Editing a minibinder against an Mrr-like N-terminal domain

The starting design is a 71-residue helical minibinder that has no reliably predicted way of sitting on its target, a restriction system protein Mrr-like N-terminal domain-containing protein from Rhodobacterales. Every structure and binding outcome here is computed, and nothing has been measured.

Target sequence: MFEDDFPLLSTPSLVALIMHKAEAGPITLETCEAALADLFRQANEEPGLPPETLRQRLAEHLSDLEIAGILKPEADGKWRLTERGVAALRQHPDGLDQSDLMQYPEYAAHIRATAHHASGMDPRETSYDQGYKARRDGQPLTANPYAFDSVDHQSWENGWMEAADEEPKG

Starting binder: SKREELFNYFFEMAVVITAKVLAKNGKEFTPELEEALRRLFEKHLGGLDDEPEAYKVSKKIQKAFIEKALQ

Modelled complex:
């Protein structure tokens, strides 16, 4: 429903934005944020989401593309399009959704592992609550399903640590 | 081993985050900086197998390292 109301924010559209920017040169989260803002400005539209939420969605897609082997991180802190990424962009110039990304074995393995850990998740739960519950259920900190650099990864960690701090040591 | 698992997990996280923070500030995360970060992790995390302690130590190292690297 929400994505149908804002087609520029759909998964394929954001992935296409990222990949086309990466084709032109190395990218950061900031360059993707700027490109998205320019896209809305050119369309004379306002996003229906706060800037921090848009940033989080872009960060999640960057992580997905990295896991899929479409992007790789470089020592300079930027992402570059891989040979796989160039081929993917040629086949999907309008973007890829999760169904398309499942063709890449690294991504599929990640999704299966994440779904296994998240089998009882309520989509309305905050990432903080998910981490808290995970600790209470005996899951390790490394079960965190979010990308290392995402806001949700930090929130999940915070919840997990809160639950751990509430337990007696020892 | 649990020690190796926690080290690899937190070191990889620190590398990803440090590289992105430096890039946002117009700085390069050089191989020399990565080696310096690795040595700090080896010194302070290398023997830890307790997840909460490893988390706390890794975050302190990461924060201090980024602050110094941005100077």
């Amino acid at each position: 429903m929400f994505e149908d109301d804002f087609p520029l924010l759909s998964t394929p559209s954001l992935v296409a934005l990222i990949m086309h920017k990466a084709e032109a040169g190395p990218i950061t989260l900031e360059t993707c944020e700027a490109a998205l803002a320019d896209l809305f400005r050119q369309a004379n539209e306002e996003p229906g989401l706060p800037p921090e939420t848009l940033r989080q969605r872009l960060a999640e897609h960057l992580s997905d593309l990295e896991i899929a082997g479409i992007l790789k991180p470089e020592a300079d802190g930027k992402w570059r399009l891989t040979e796989r990424g160039v081929a993917a962009l040629r086949q999907h110039p309008d973007g890829l959704d999760q169904s398309d990304l499942m063709q890449y074995p690294e991504y599929a393995a990640h999704i299966r592992a994440t779904a296994h850990h998240a089998s009882g998740m309520d989509p309305r739960e905050t990432s903080y609550d998910q981490g808290y519950k995970a600790r209470r259920d005996g899951q390790p900190l490394t079960a965190n399903p979010y990308a290392f650099d995402s806001v949700d990864h930090q929130s999940w960690e915070n919840g997990w640590m809160e639950a751990a701090d509430e337990e007696p040591k020892g | 081993s649990k020690r190796e698992e926690l080290f690899n997990y937190f070191f990889e996280m620190a590398v990803v985050i440090t590289a992105k923070v430096l890039a946002k500030n117009g700085k390069e995360f050089t191989p020399e900086l990565e080696e310096a970060l690795r040595r700090l992790f080896e010194k302070h995390l290398g023997g830890l197998d307790d997840e909460p302690e490893a988390y706390k130590v890794s975050k302190k190292i990461q924060k201090a390292f980024i602050e110094k690297a941005l100077q």

Each step edits the binder and is compared with the baseline, meaning the best design so far.

Step 1 is E12Q with M13K, both in helix 1, and the prediction is a gain in affinity. The binder now settles in place. K13 lies against target F148 and H153, hydrogen bonds to H153 and forms a salt bridge with target E157, while Q12 only grazes F148. Lysine plausibly suits this spot because it keeps a greasy stem like methionine's and adds a positive tip, though the edits are not tested separately. Both carry forward.

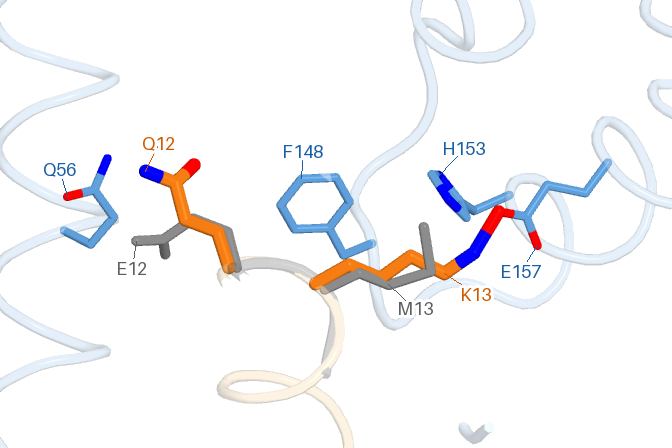
M13K and E12Q near target Q56, F148, H153 and E157, with old side chains gray, new ones orange and target residues blue. The close-ups each come from a single predicted structure, whose polar contacts are dashed; only those that persist from model to model count as bonds in the text.

Step 2 is P52I in helix 3, and predicted recognition of the target improves over the baseline. Isoleucine rests on target W160 and M161, as proline did. It may fit that hydrophobic surface better, and it restores a backbone NH to the helix. The binder repositions and its K56 leaves M161, but the edit is kept.

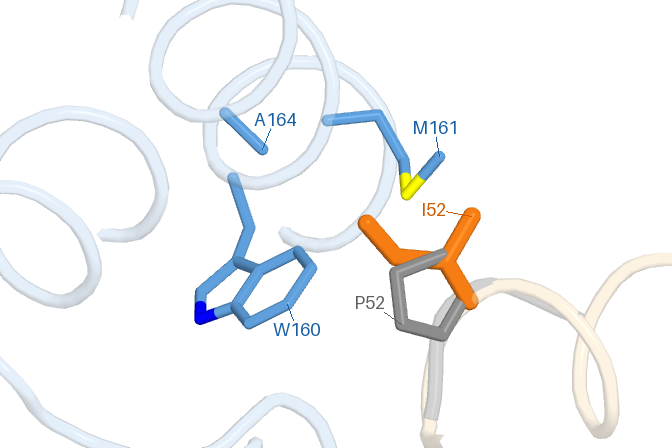
P52I beside target W160, M161 and A164.

Step 3, E34D in helix 2, probably leaves the binder holding the target about as tightly in the model. The binder moves somewhat, but neither acid makes a lasting target contact, so shortening the side chain seems to matter little. The baseline stands.

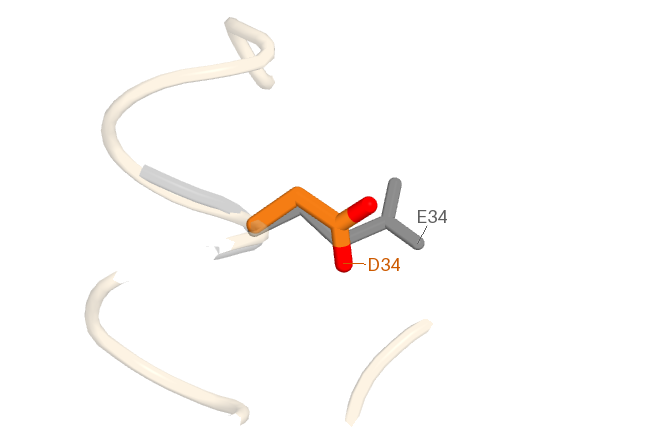
E34D, with no target residue close enough to draw.

Step 4 pairs E51R with K59R in helix 3, and the result is a large loss in predicted affinity. In the baseline, E51 sits against target P140 and hydrogen bonds to the backbone of L141, while binder K59 hydrogen bonds to target Q154. The variant cannot be placed reliably. Arginine cannot accept a hydrogen bond as glutamate does, which may be the problem, but K59R could contribute too. Both are dropped.

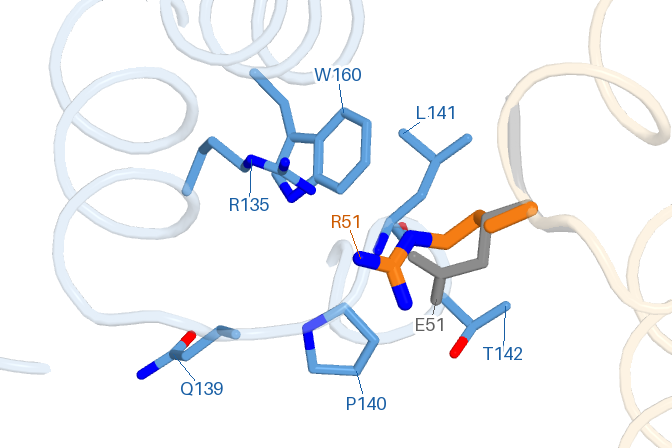
E51R laid onto the earlier pose, near target R135, Q139, P140, L141, T142 and W160.

Step 5 combines R3A in helix 1 with E34K in helix 2, and modelled recognition is better than the baseline's. The binder adjusts its position, yet neither site touches the target consistently before or after, so the contacts do not explain the gain. Both edits stay.

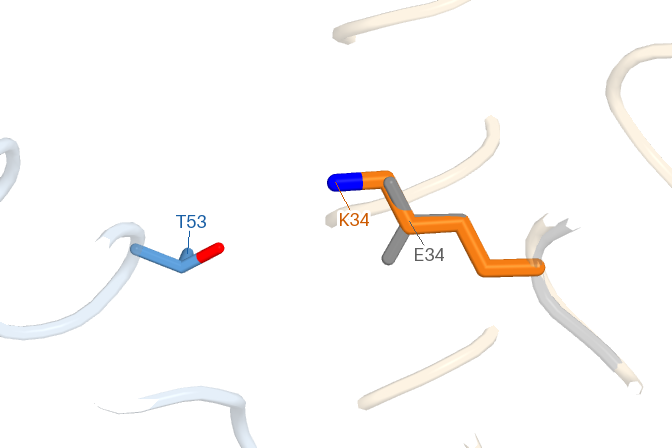
E34K near target T53.

Step 6, Y9A in helix 1, is expected to leave the binder binding far less tightly. The tyrosine lies against target T142 and F148, and with alanine there the binder has no dependable placement. Since this edit comes alone, it is good evidence that the large side chain anchors the modelled interface. Y9 is retained.

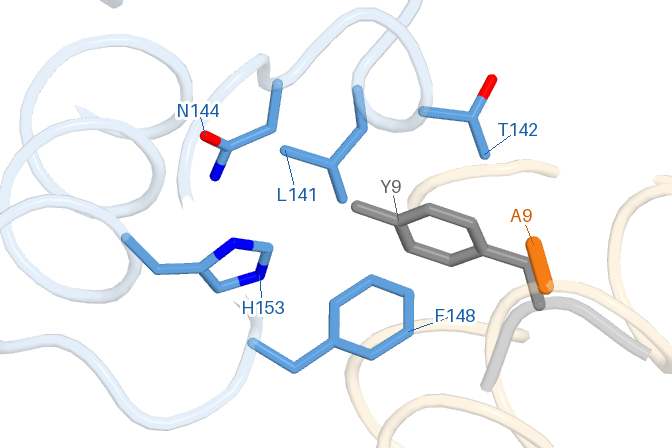
Y9A among target L141, T142, N144, F148 and H153.

Step 7 makes F10L and K20R in helix 1, for a loss in predicted affinity. F10 rests on target L141, which the smaller leucine hardly reaches. R20 keeps the lysine's contact and backbone hydrogen bond with target D149 and adds a salt bridge to it. As the binder moves, its V15 and V16 meet target S99 and its K34 pairs with target D97, but K13 loses its hydrogen bond to H153. The new contacts apparently fail to make up for the weakened ones, and neither edit is kept.

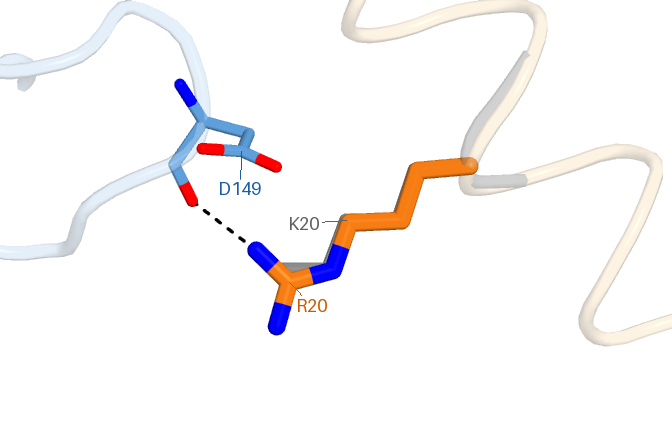
K20R beside target D149.

Step 8 is E51K with I52L in helix 3, and computed recognition is far poorer than the baseline's. No convincing placement remains to preserve E51's hold on target P140 and L141, or I52's on W160 and M161. Leucine is the milder change, so I suspect the charge reversal at 51, as in step 4, though neither step isolates it. The baseline stays.

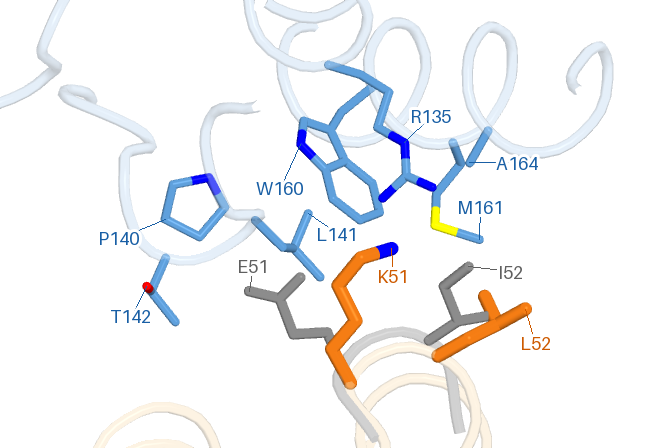
E51K and I52L laid onto the earlier pose, near target R135, P140, L141, T142, W160, M161 and A164.

Step 9 brings V16W and A23L in helix 1 and Y55M in helix 3, which together probably weaken modelled binding greatly. Beforehand, V16 fits against target F148 and D149, Y55 spans target L141, E157 and M161, and A23 has no regular partner. Afterwards the binder's position is uncertain. Tryptophan may crowd the valine's space, or methionine may fail to replace the broad ring. All are discarded.

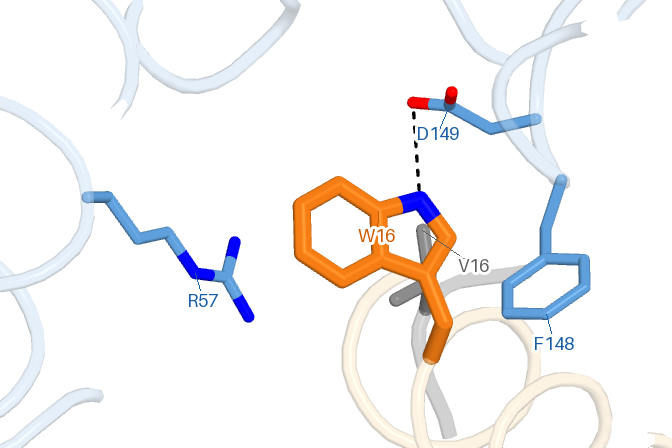
V16W near target R57, F148 and D149.

Step 10 combines F29Q, in the loop after helix 1, with K68A in helix 3, giving a predicted gain in affinity. Neither original residue engages the target, and afterwards Q29 merely brushes target D5. The larger changes are elsewhere: binder N8 meets target E46, Y9 reaches target L49, and Q12 hydrogen bonds to target E45, while K20 stops leaning on D149. The benefit may come indirectly, from helix 1 engaging this target loop. Both edits carry forward.

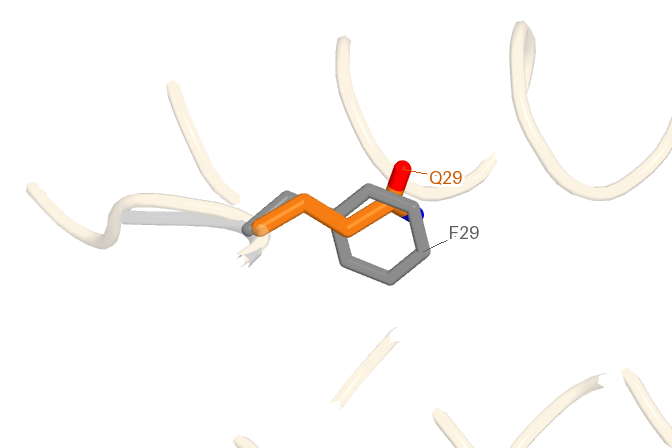
F29Q, with no target residue near enough to show.

Step 11 is Y9V in helix 1 with E51L and Y55K in helix 3, and predicted recognition falls far below the baseline. Y9 had been touching target L49, T142 and F148, and Y55 target L141, E157 and M161. E51 had a salt bridge with target R135, contact with P140 and W160, and its backbone bond to L141. The variant finds no settled position. Losing both rings and the acid is a likely cause, but the blame cannot be divided. None is kept.

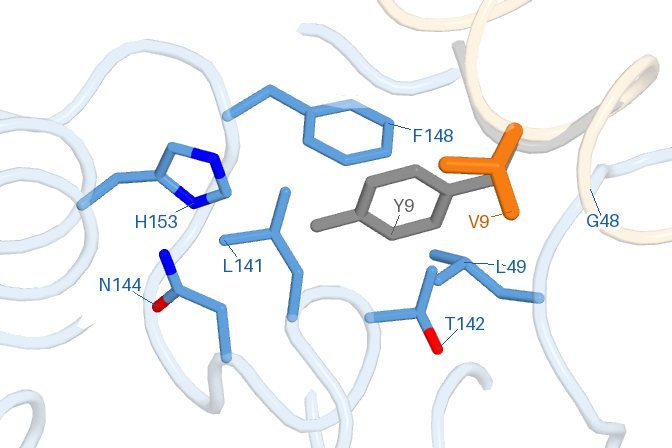
Y9V laid onto the earlier pose, near target G48, L49, L141, T142, N144, F148 and H153.

Step 12, N8D and K13E in helix 1 with R38Y in helix 2, is expected to loosen binding. E13 still touches target F148 and hydrogen bonds to H153, but it puts a negative charge beside E157, where lysine made a salt bridge. D8 loses the asparagine's contact with target E46, and Y38 loses the arginine's faint one with E45. In the altered arrangement, binder Q12 meets F148 and K59 pairs with E157, while Y9 leaves L49 and Q12 loses its hydrogen bonds to E45 and the E46 backbone. Repulsion between acids is a reasonable reading, and the edits are dropped.

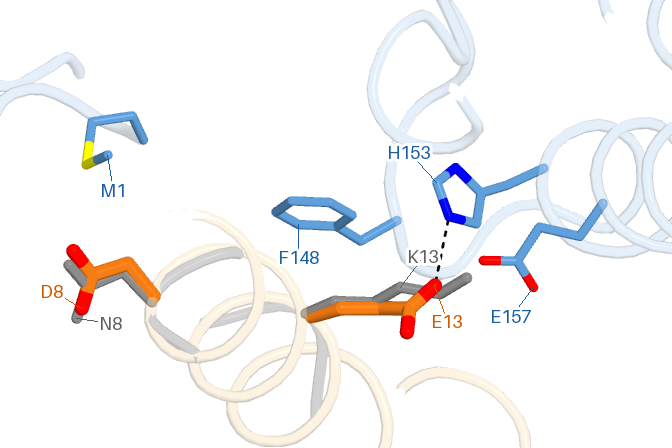
K13E and N8D near target M1, F148, H153 and E157.

Step 13 is K43E in helix 2, and it yields a gain in computed affinity. Neither lysine nor glutamate has a persistent target partner here, so the contacts offer no explanation. The edit joins the baseline.

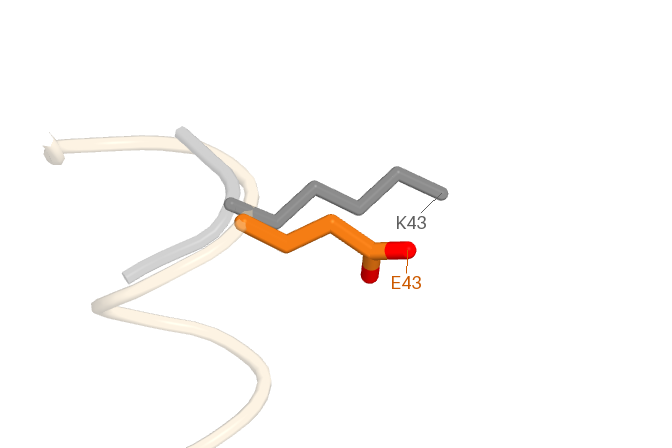
K43E, with no target residue within drawing range.

Step 14 is V21T in helix 1, and modelled recognition is poorer than the baseline's. Neither residue engages the target, but the binder moves. Its K20 gains contact and a salt bridge with target D149, while its N8, Q12 and V15 lose contact with target E46, P47 and P7 respectively. The polar hydroxyl may disturb how the binder's own helices fit together. V21 stays.

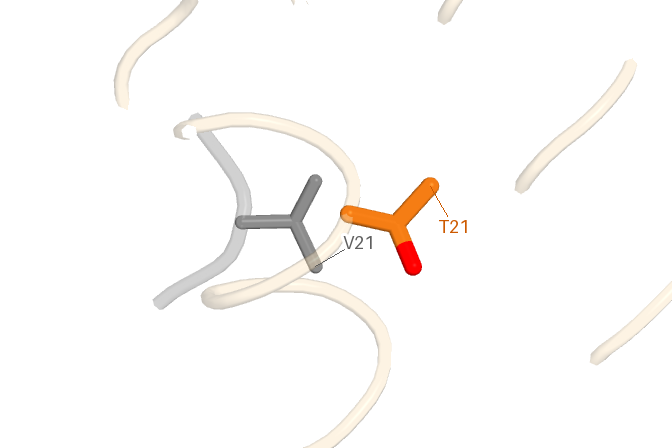
V21T, with no target residue close enough to show.

Step 15, E28V in the loop after helix 1 with L45V in helix 2, probably leaves the modelled binder holding on less tightly. Both sites lack stable target contacts before and after. The binder reseats, with K20 against target D149 and Y55 hydrogen bonding to E157, but N8, Y9 and Q12 give up their links to target E46, L49 and E45. As in step 14, a weaker hold on that loop accompanies the loss. Neither edit carries forward.

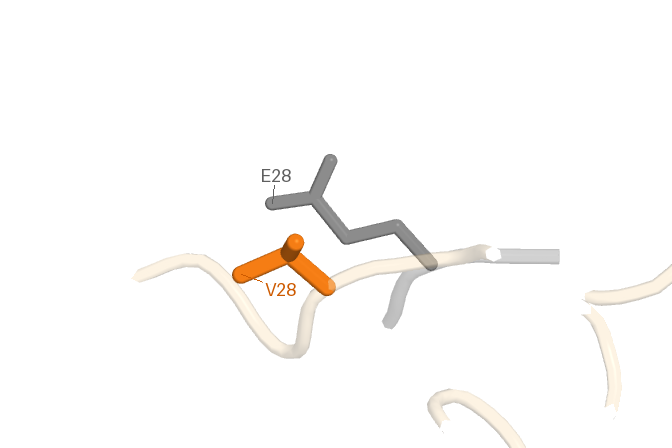
E28V, with no target residue near enough to draw.

Step 16 combines E35A and L45V in helix 2 with G46A in the following loop, for a predicted gain in affinity. None of these sites holds the target in either version, and binder R38 actually loses a salt bridge with target E45. Alanine might stabilize the binder's fold, but the contacts do not account for the result. L45V has now appeared in both a loss and a gain, so its own effect is unresolved. All three are kept.

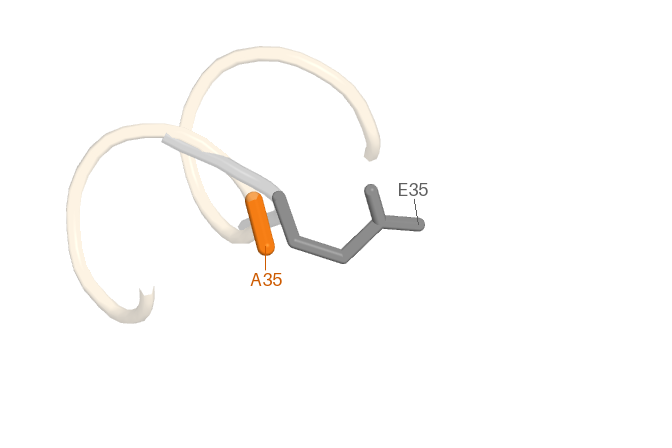
E35A, with no target residue in range to be drawn.

The best design overall comes from step 16 and carries R3A, E12Q, M13K, F29Q, E34K, E35A, K43E, L45V, G46A, P52I and K68A. It has a confidently modelled interface and is predicted to bind far better than the start.

Final binder: SKAEELFNYFFQKAVVITAKVLAKNGKEQTPELKAALRRLFEEHVAGLDDEIEAYKVSKKIQKAFIEAALQ

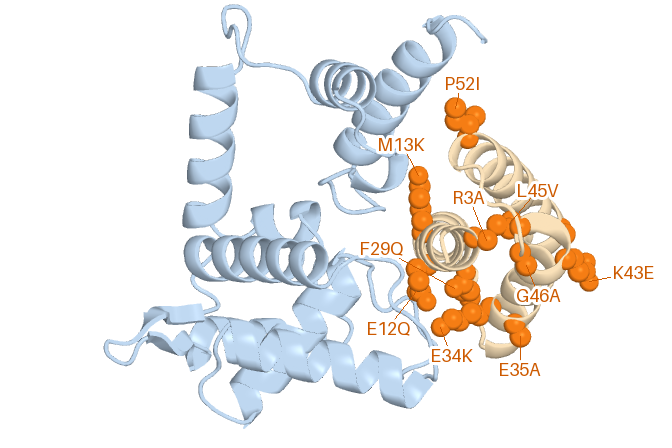
The final complex, with the target pale blue, the binder pale orange and side chains that differ from the start as orange spheres.

For this target, the predictions favor an interface carried mainly by binder helices 1 and 3. Helix 1 wants a large aromatic at 9 against target G48, L49, T142 and F148, and a lysine at 13 reaching H153 and E157. The favored design also has phenylalanine at 10 on target L141, a compact valine at 16 by F148 and D149, and K20 bonding to the D149 backbone. Neutral polar N8 and Q12 engage the target's E45 to P47 stretch, with binder K34 pairing with E45. Binder V15, A19 and P31 supply small nonpolar surfaces for target P7 and D5. On helix 3, the predictions favor glutamate at 51 for the L141 backbone, isoleucine at 52 on W160, and tyrosine at 55 across L141, E157 and M161.

The clearest things to avoid are cutting Y9 down to alanine and putting threonine at 21, since each hurts predicted binding alone. Replacing E51 or Y55, shrinking F10, enlarging V16 and placing acids at 8 or 13 also look unfavorable, though that evidence comes only from combined edits.